A protein surface that mixes exposed leucines with charged side chains poses an awkward chemical problem: a binder has to cover the nonpolar parts without stranding the neighbouring charges away from water. The site considered here, a patch of helices and loops on the methylated-DNA--[protein]-cysteine S-methyltransferase of Ruegeria, was of this kind. The binder was a 124-residue nanobody. All structures and binding outcomes below were computed predictions, not laboratory measurements.

Target sequence: MLSLGTDAFPDRPGLRLQGLDTPLGTMIAACDDQRLHLLEFSDRRALPRQLRRLFRAFDGDIGFGRFPLTDRVERQLADFLEGRTERFDLPLALHGTDFSREVWLALMTLPAGKTISYGDLARRVGRAQSVRAVARANGANQIAIIIPCHRVIAADGALTGYGGGLWRKRWLIEHEARWQSSEGGEV

Starting nanobody: EVQLLESGGGLVQPGGSLRLSCAASGFTFSDYTMSWVRQAPGKGPEWVSGIFGRGAYAYYARSVEGRFTISRDNSKNTLYLQMNSLRAEDTAVYYCAKINFRYIRDGGGYYDHRGQGTLVTVSS

Backbone model:
């Protein structure tokens, strides 16, 4: 876990970090009073860098705790992981370039139970010639599960990579298979 | 000074068709995902459809998929919504919206700008 230097934490931090226990391991949620800024696996190698970026963006106004939104995130995440719903309805704040944000928006058009290739994702955002750049943006996702970067696979069906580890990517794709036909059954 | 001006609404019978237009100015239209959002009387806003700026990939709310077609002409800075097989429940004010890349919610995200809207009434 990233150390944040706790001596100087504000009394009422504007961004609050909370550990959430899940079947996929502990996840860290970072919420302000209005939006979810980060949801990430606690063991992801990129997490310290993600947190440092948020620390700079909030001028160090970060600490541990919850907002009412944090409770909503925890509830909806649990409902999804336990198979009760395929959908999230949570306000998100996306940190990145306009290109990365467009890729993440495109990911959010993918329903649970479907996968697409990196090439298809690149075509959706108008960057068919730049599959590697699209793949990098896909992997830079800071809101795991809710922005479903795990639903993008190689054209031949290979999983190829996931920042949370291939075991989690496989788990999520297999879990979501329960919804493959519930949305009208089209490929 | 983003400006979005919707037009093309009107009164139509169930099963009929309308085509909405939205003239956009004050920003680089082709760089932005655009959407249609509607608001029925006494209800909250409902996202209808979105379309990506560069790839022109279109996506739809389940309630309109197969009946509505979103499109854009980046050379004319214009967004369109072709609405076919209209139903009474499609009655709403329809807004053209520029998607807020910083903030998103399920179903097409938040927008930072919208027009004044155009009224579509579906009634026999």

Residues were numbered sequentially along each chain, not by an antibody scheme. In the starting model, the binder's CDR3 lay along a target loop, with backbone hydrogen bonds from binder Arg102 to target Leu94 and from binder Ile104 to target Leu92. In CDR2, Phe52 rested against the target's helical residues Glu102, Leu105, Ala106 and Val125. Each step mutated the best design so far, called the parent, and was judged against it.

The first step, Y59V/R102V, underperformed the parent in predicted binding. Binder Tyr59, in CDR2, had leaned on target Thr109, while binder Arg102 had made its backbone bond despite the nearby positive charge of target Arg101. The variant could not be placed reliably on the target, so its contacts were unknown. Valine is much shorter than either original residue, but this step could not separate the two mutations. Neither was kept.

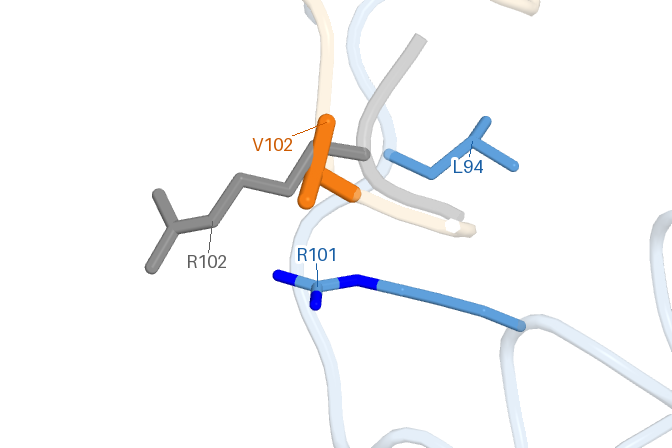
R102V overlaid on the parent's pose near target Leu94 and Arg101, with the old side chain in gray, the new one in orange and target residues in blue. These views use one predicted model apiece and draw its polar contacts as dashes; the text counts only contacts that most of the models share.

Where D106E was made, predicted affinity slipped. Binder Asp106, in CDR3, had only grazed target Arg87, Phe88 and Asp89, and the glutamate variant had no dependable pose. Glutamate keeps the charge and adds one methylene group; such faint contacts did not explain why that mattered. Aspartate stayed.

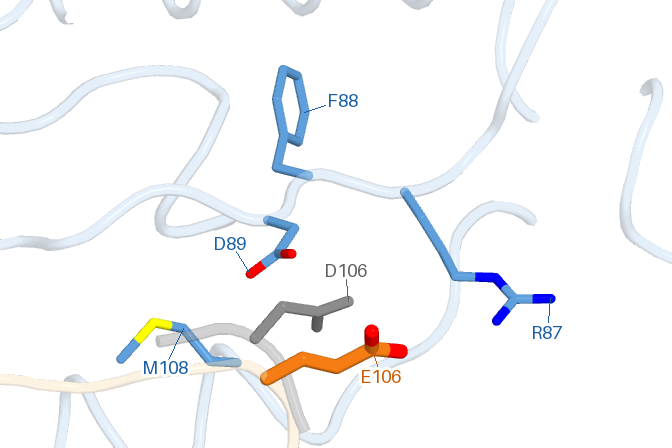
D106E beside target Arg87, Phe88, Asp89 and Met108.

G107L was expected to strengthen the complex greatly. Binder Gly107, in CDR3, had made no lasting contact with the target, whereas leucine settled against target Met108 and Thr109 on a helix. The likely gain was burial of nonpolar surface, since methionine and the methyl group of threonine both suit an aliphatic neighbour and glycine has no side chain to offer them. This variant became the parent.

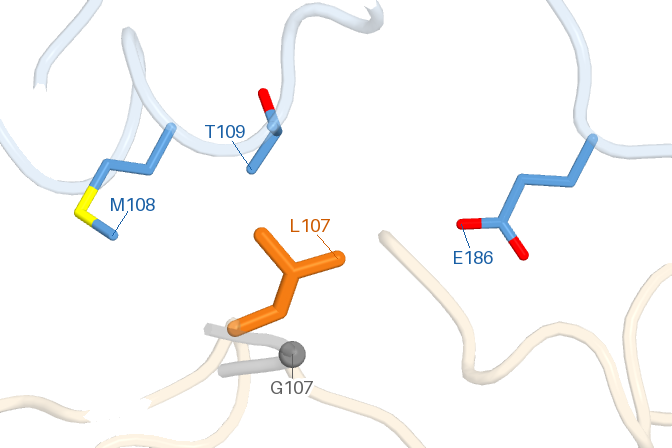
G107L with target Met108, Thr109 and Glu186.

The pair G55W/I104M fell far short of the new parent in the prediction. Binder Gly55, in CDR2, had lightly brushed target residues Arg123 through Gly126. In the parent's CDR3, Ile104 had combined its backbone bond with packing against target Leu92, Leu94, Leu105 and Met108. No trustworthy pose emerged for the variant. Tryptophan may have crowded CDR2, or flexible methionine may have fitted the hydrophobic patch less well than branched isoleucine. Neither was tested alone, and both were dropped.

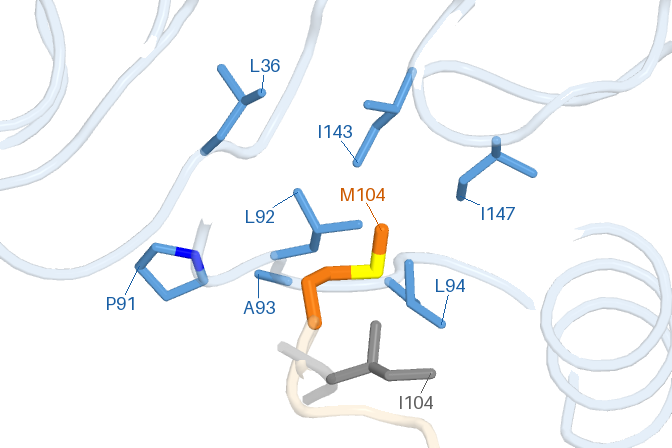
I104M overlaid on the parent's pose, among target residues including Leu36, Leu92, Leu94, Ile143 and Ile147.

With F101L, the binder's modelled affinity climbed. In CDR3, Phe101 had touched target Arg101 and Leu105; leucine kept both partners and also reached target Glu102. A smaller, nonplanar side chain may have fitted this helix more closely, since even arginine and glutamate have nonpolar stems to pack against. Elsewhere, binder framework residue Arg62 lost its salt bridge to target Glu86 and its packing against target Arg87. Leu101 was nevertheless carried forward in the binder.

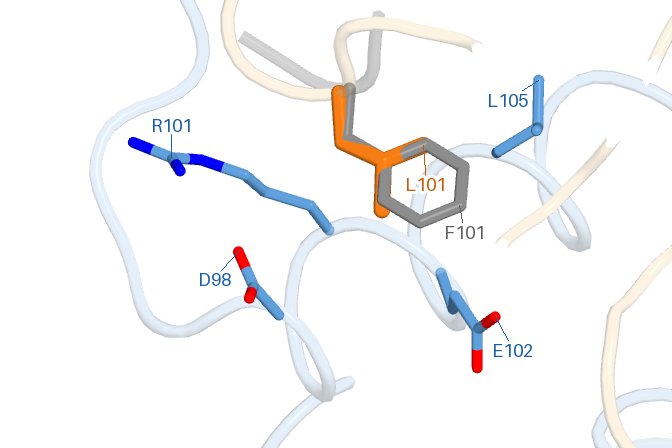
F101L with target Asp98, Arg101, Glu102 and Leu105.

R102L was predicted to weaken the complex. Leucine preserved the backbone bond to target Leu94 and replaced the like-charge approach to target Arg101 with a packing contact. On paper that was an attractive exchange, so the contacts did not account for the result. The binder's arginine may have helped the shape or solvation of CDR3, and it was retained.

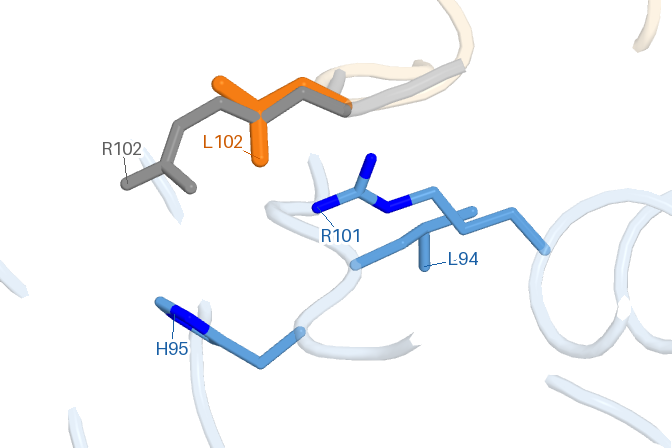
R102L near target Leu94, His95 and Arg101.

Against the parent, R102Y/Y110E performed far worse in computed binding. Binder Tyr102 held the backbone bond to target Leu94 and lay against target Arg101, much as leucine had. Further along CDR3, Tyr110 had lacked a stable target contact in this parent, and its replacement, glutamate, formed a salt bridge with target Arg35. These plausible new contacts left the loss unexplained, and it could not be assigned to either mutation. The pair was discarded.

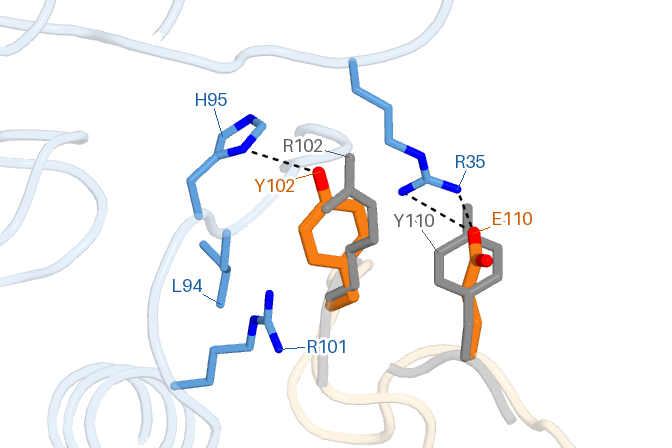
R102Y/Y110E with target Arg35, Leu94, His95 and Arg101.

Where R102G was made, predicted affinity dropped steeply. The backbone bond to target Leu94 survived again, the like-charge approach disappeared, and binder Tyr57 gained a hydrogen bond to target Thr109. Glycine may have made CDR3 too flexible. Taken with the leucine result, this suggested that the arginine side chain contributed something that outweighed any repulsion. The parent was unchanged.

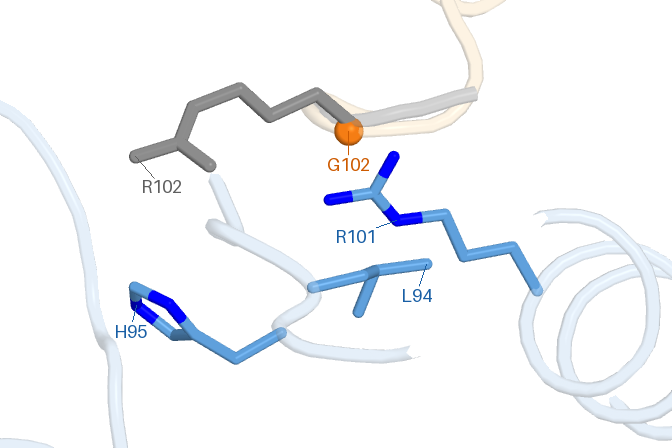
R102G beside target Leu94, His95 and Arg101.

Y59V, made on its own, was expected to weaken the complex severely. Binder Tyr59 had rested on target Thr109, and with valine there the nanobody could not be positioned with confidence. Valine was probably too short to reach the helix as the ring had. This mutation might also have contributed to the loss in the first step, although the parent was different then. Tyrosine stayed.

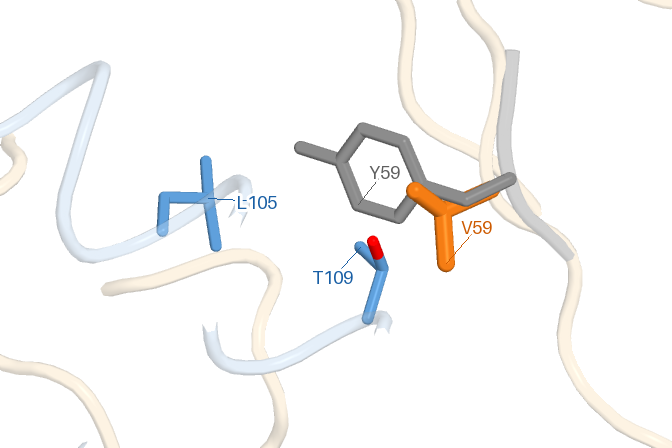
Y59V overlaid on the parent's pose, with target Leu105 and Thr109.

Y103D underperformed the parent by a wide predicted margin. Binder Tyr103, in CDR3, had lain against target Arg35 and Ala93. Aspartate still touched that arginine and formed a salt bridge with it, but lost the alanine. A surface salt bridge often gains little, because both charges must give up some water, and here it apparently could not replace the ring's broad packing. The mutation was not kept.

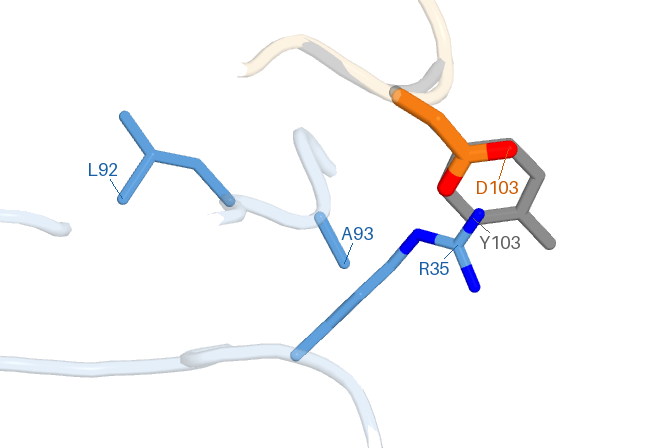
Y103D with target Arg35, Leu92 and Ala93.

When T33I/A56G was introduced, computed affinity rose. Binder Thr33, in CDR1, had only skimmed target Glu102 and Leu105, while the larger isoleucine packed against that glutamate. Binder position 56, in CDR2, made no persistent target contact as either alanine or glycine. Elsewhere, binder Tyr57 gained a hydrogen bond to target Thr109, binder Arg62 recovered its salt bridge to target Glu86, and binder Arg102 no longer sat close to target Arg101. Added packing, a shift in CDR2 or both could have been responsible. The two mutations entered the parent together.

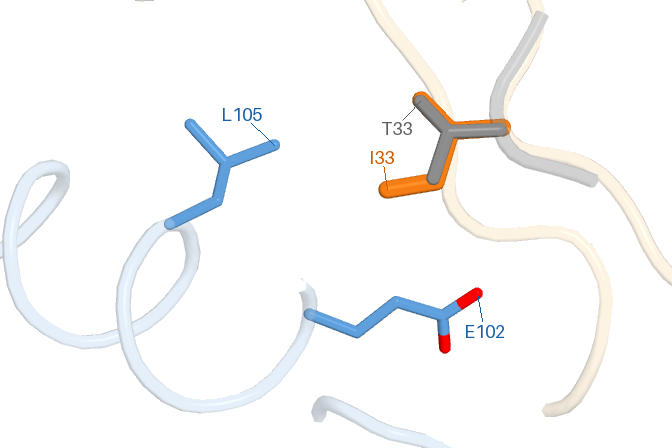
T33I with target Glu102 and Leu105.

Y103F was expected to leave the strength of the complex about unchanged. Phenylalanine covered target Arg35 and Ala93 just as tyrosine had. Set beside the aspartate result, this implied that the ring mattered at binder position 103 and the hydroxyl was dispensable. With no clear gain, the parent kept tyrosine.

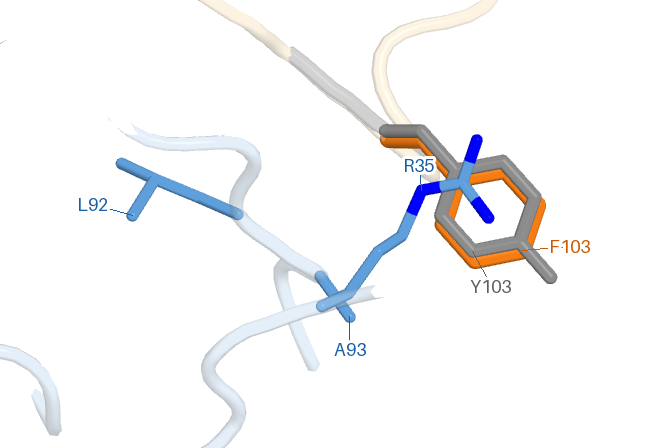
Y103F beside target Arg35, Leu92 and Ala93.

Y57F roughly matched the parent in predicted binding. Binder Tyr57, in CDR2, had both packed against and hydrogen-bonded to target Thr109 and Arg124. Phenylalanine gave up the hydrogen bonds and preserved the packing. Those bonds were probably worth little more than the ones the same groups could make with water. The mutation was not carried forward.

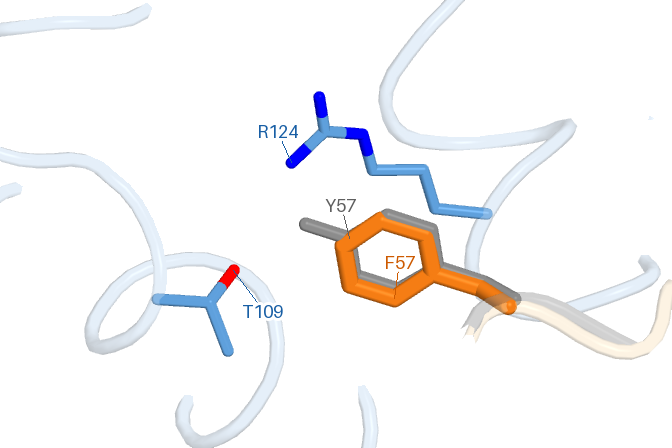
Y57F with target Thr109 and Arg124.

Where R105W was made, modelled affinity was essentially preserved. Binder Arg105, in CDR3, had formed a salt bridge with target Asp89 and lain along target Leu90 and Pro91, close to the like charge of target Arg72. Tryptophan kept that packing, avoided the repulsion, and met the aspartate with a hydrogen bond and further packing. The gains and the lost salt bridge seemed to cancel, and arginine remained.

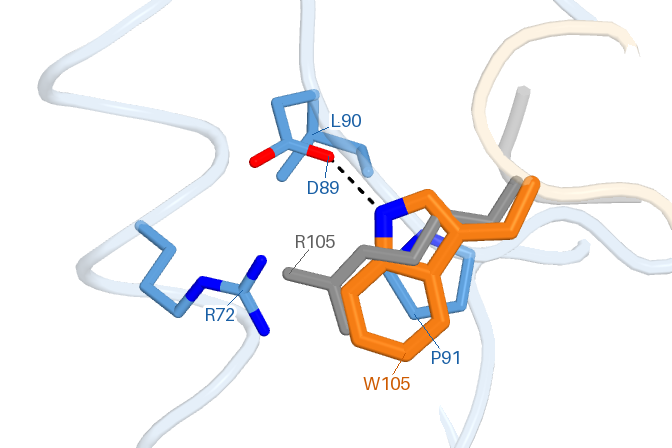
R105W with target Arg72, Asp89, Leu90 and Pro91.

L101K was predicted to weaken the complex. Binder Leu101 had sat against target Arg101, Glu102 and Leu105; lysine exchanged all of that for a salt bridge to target Asp98. Its neighbours were affected too: binder Phe52 lost contact with target Glu102 and Val125, and binder Ile33 switched from target Glu102 to Leu105. Binder Arg54 and Arg102 also came near the like charges of target Arg127 and Arg101, respectively. The new ion pair apparently did not pay for the disturbed packing, so leucine stayed.

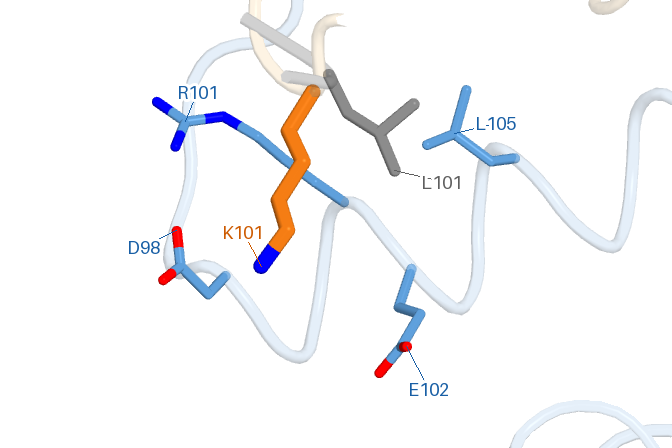
L101K with target Asp98, Arg101, Glu102 and Leu105.

The best design of the series carried T33I/A56G/F101L/G107L. It was predicted to bind far better than the starting nanobody, and its interface was modelled with confidence.

Final nanobody: EVQLLESGGGLVQPGGSLRLSCAASGFTFSDYIMSWVRQAPGKGPEWVSGIFGRGGYAYYARSVEGRFTISRDNSKNTLYLQMNSLRAEDTAVYYCAKINLRYIRDLGGYYDHRGQGTLVTVSS

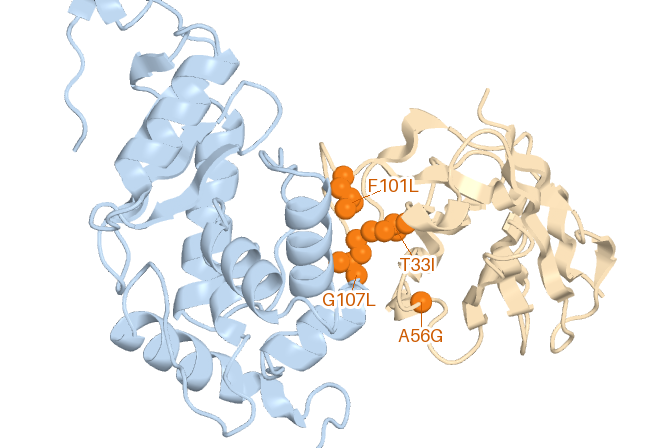
The whole final complex, with the target in pale blue, the binder in pale orange and the side chains changed by T33I/A56G/F101L/G107L as orange spheres.

For this target, the predictions favored nonpolar packing on the helices together with backbone pairing along the adjacent loop. On the helices, that meant binder leucines at position 107, against target Met108 and Thr109, and at position 101, against target Arg101, Glu102 and Leu105. Binder Ile33 and Gly56 were favored as a pair. CDR2 supplied aromatic rings at positions 52, 57 and 59, although Phe52 was never varied. Along the loop, binder Arg102 and Ile104 paired with the backbone of target Leu94 and Leu92, and arginine fared better at binder position 102 than every variant tried. Tyrosine or phenylalanine served at binder positions 57 and 103, and arginine or tryptophan at 105.

The predictions argued against shortening binder Tyr59 to valine, lengthening binder Asp106 to glutamate, and the pairs G55W/I104M and R102Y/Y110E. They also disfavored trading established packing for a salt bridge: at binder positions 101 and 103 the ion pair formed in the model, yet predicted binding fell.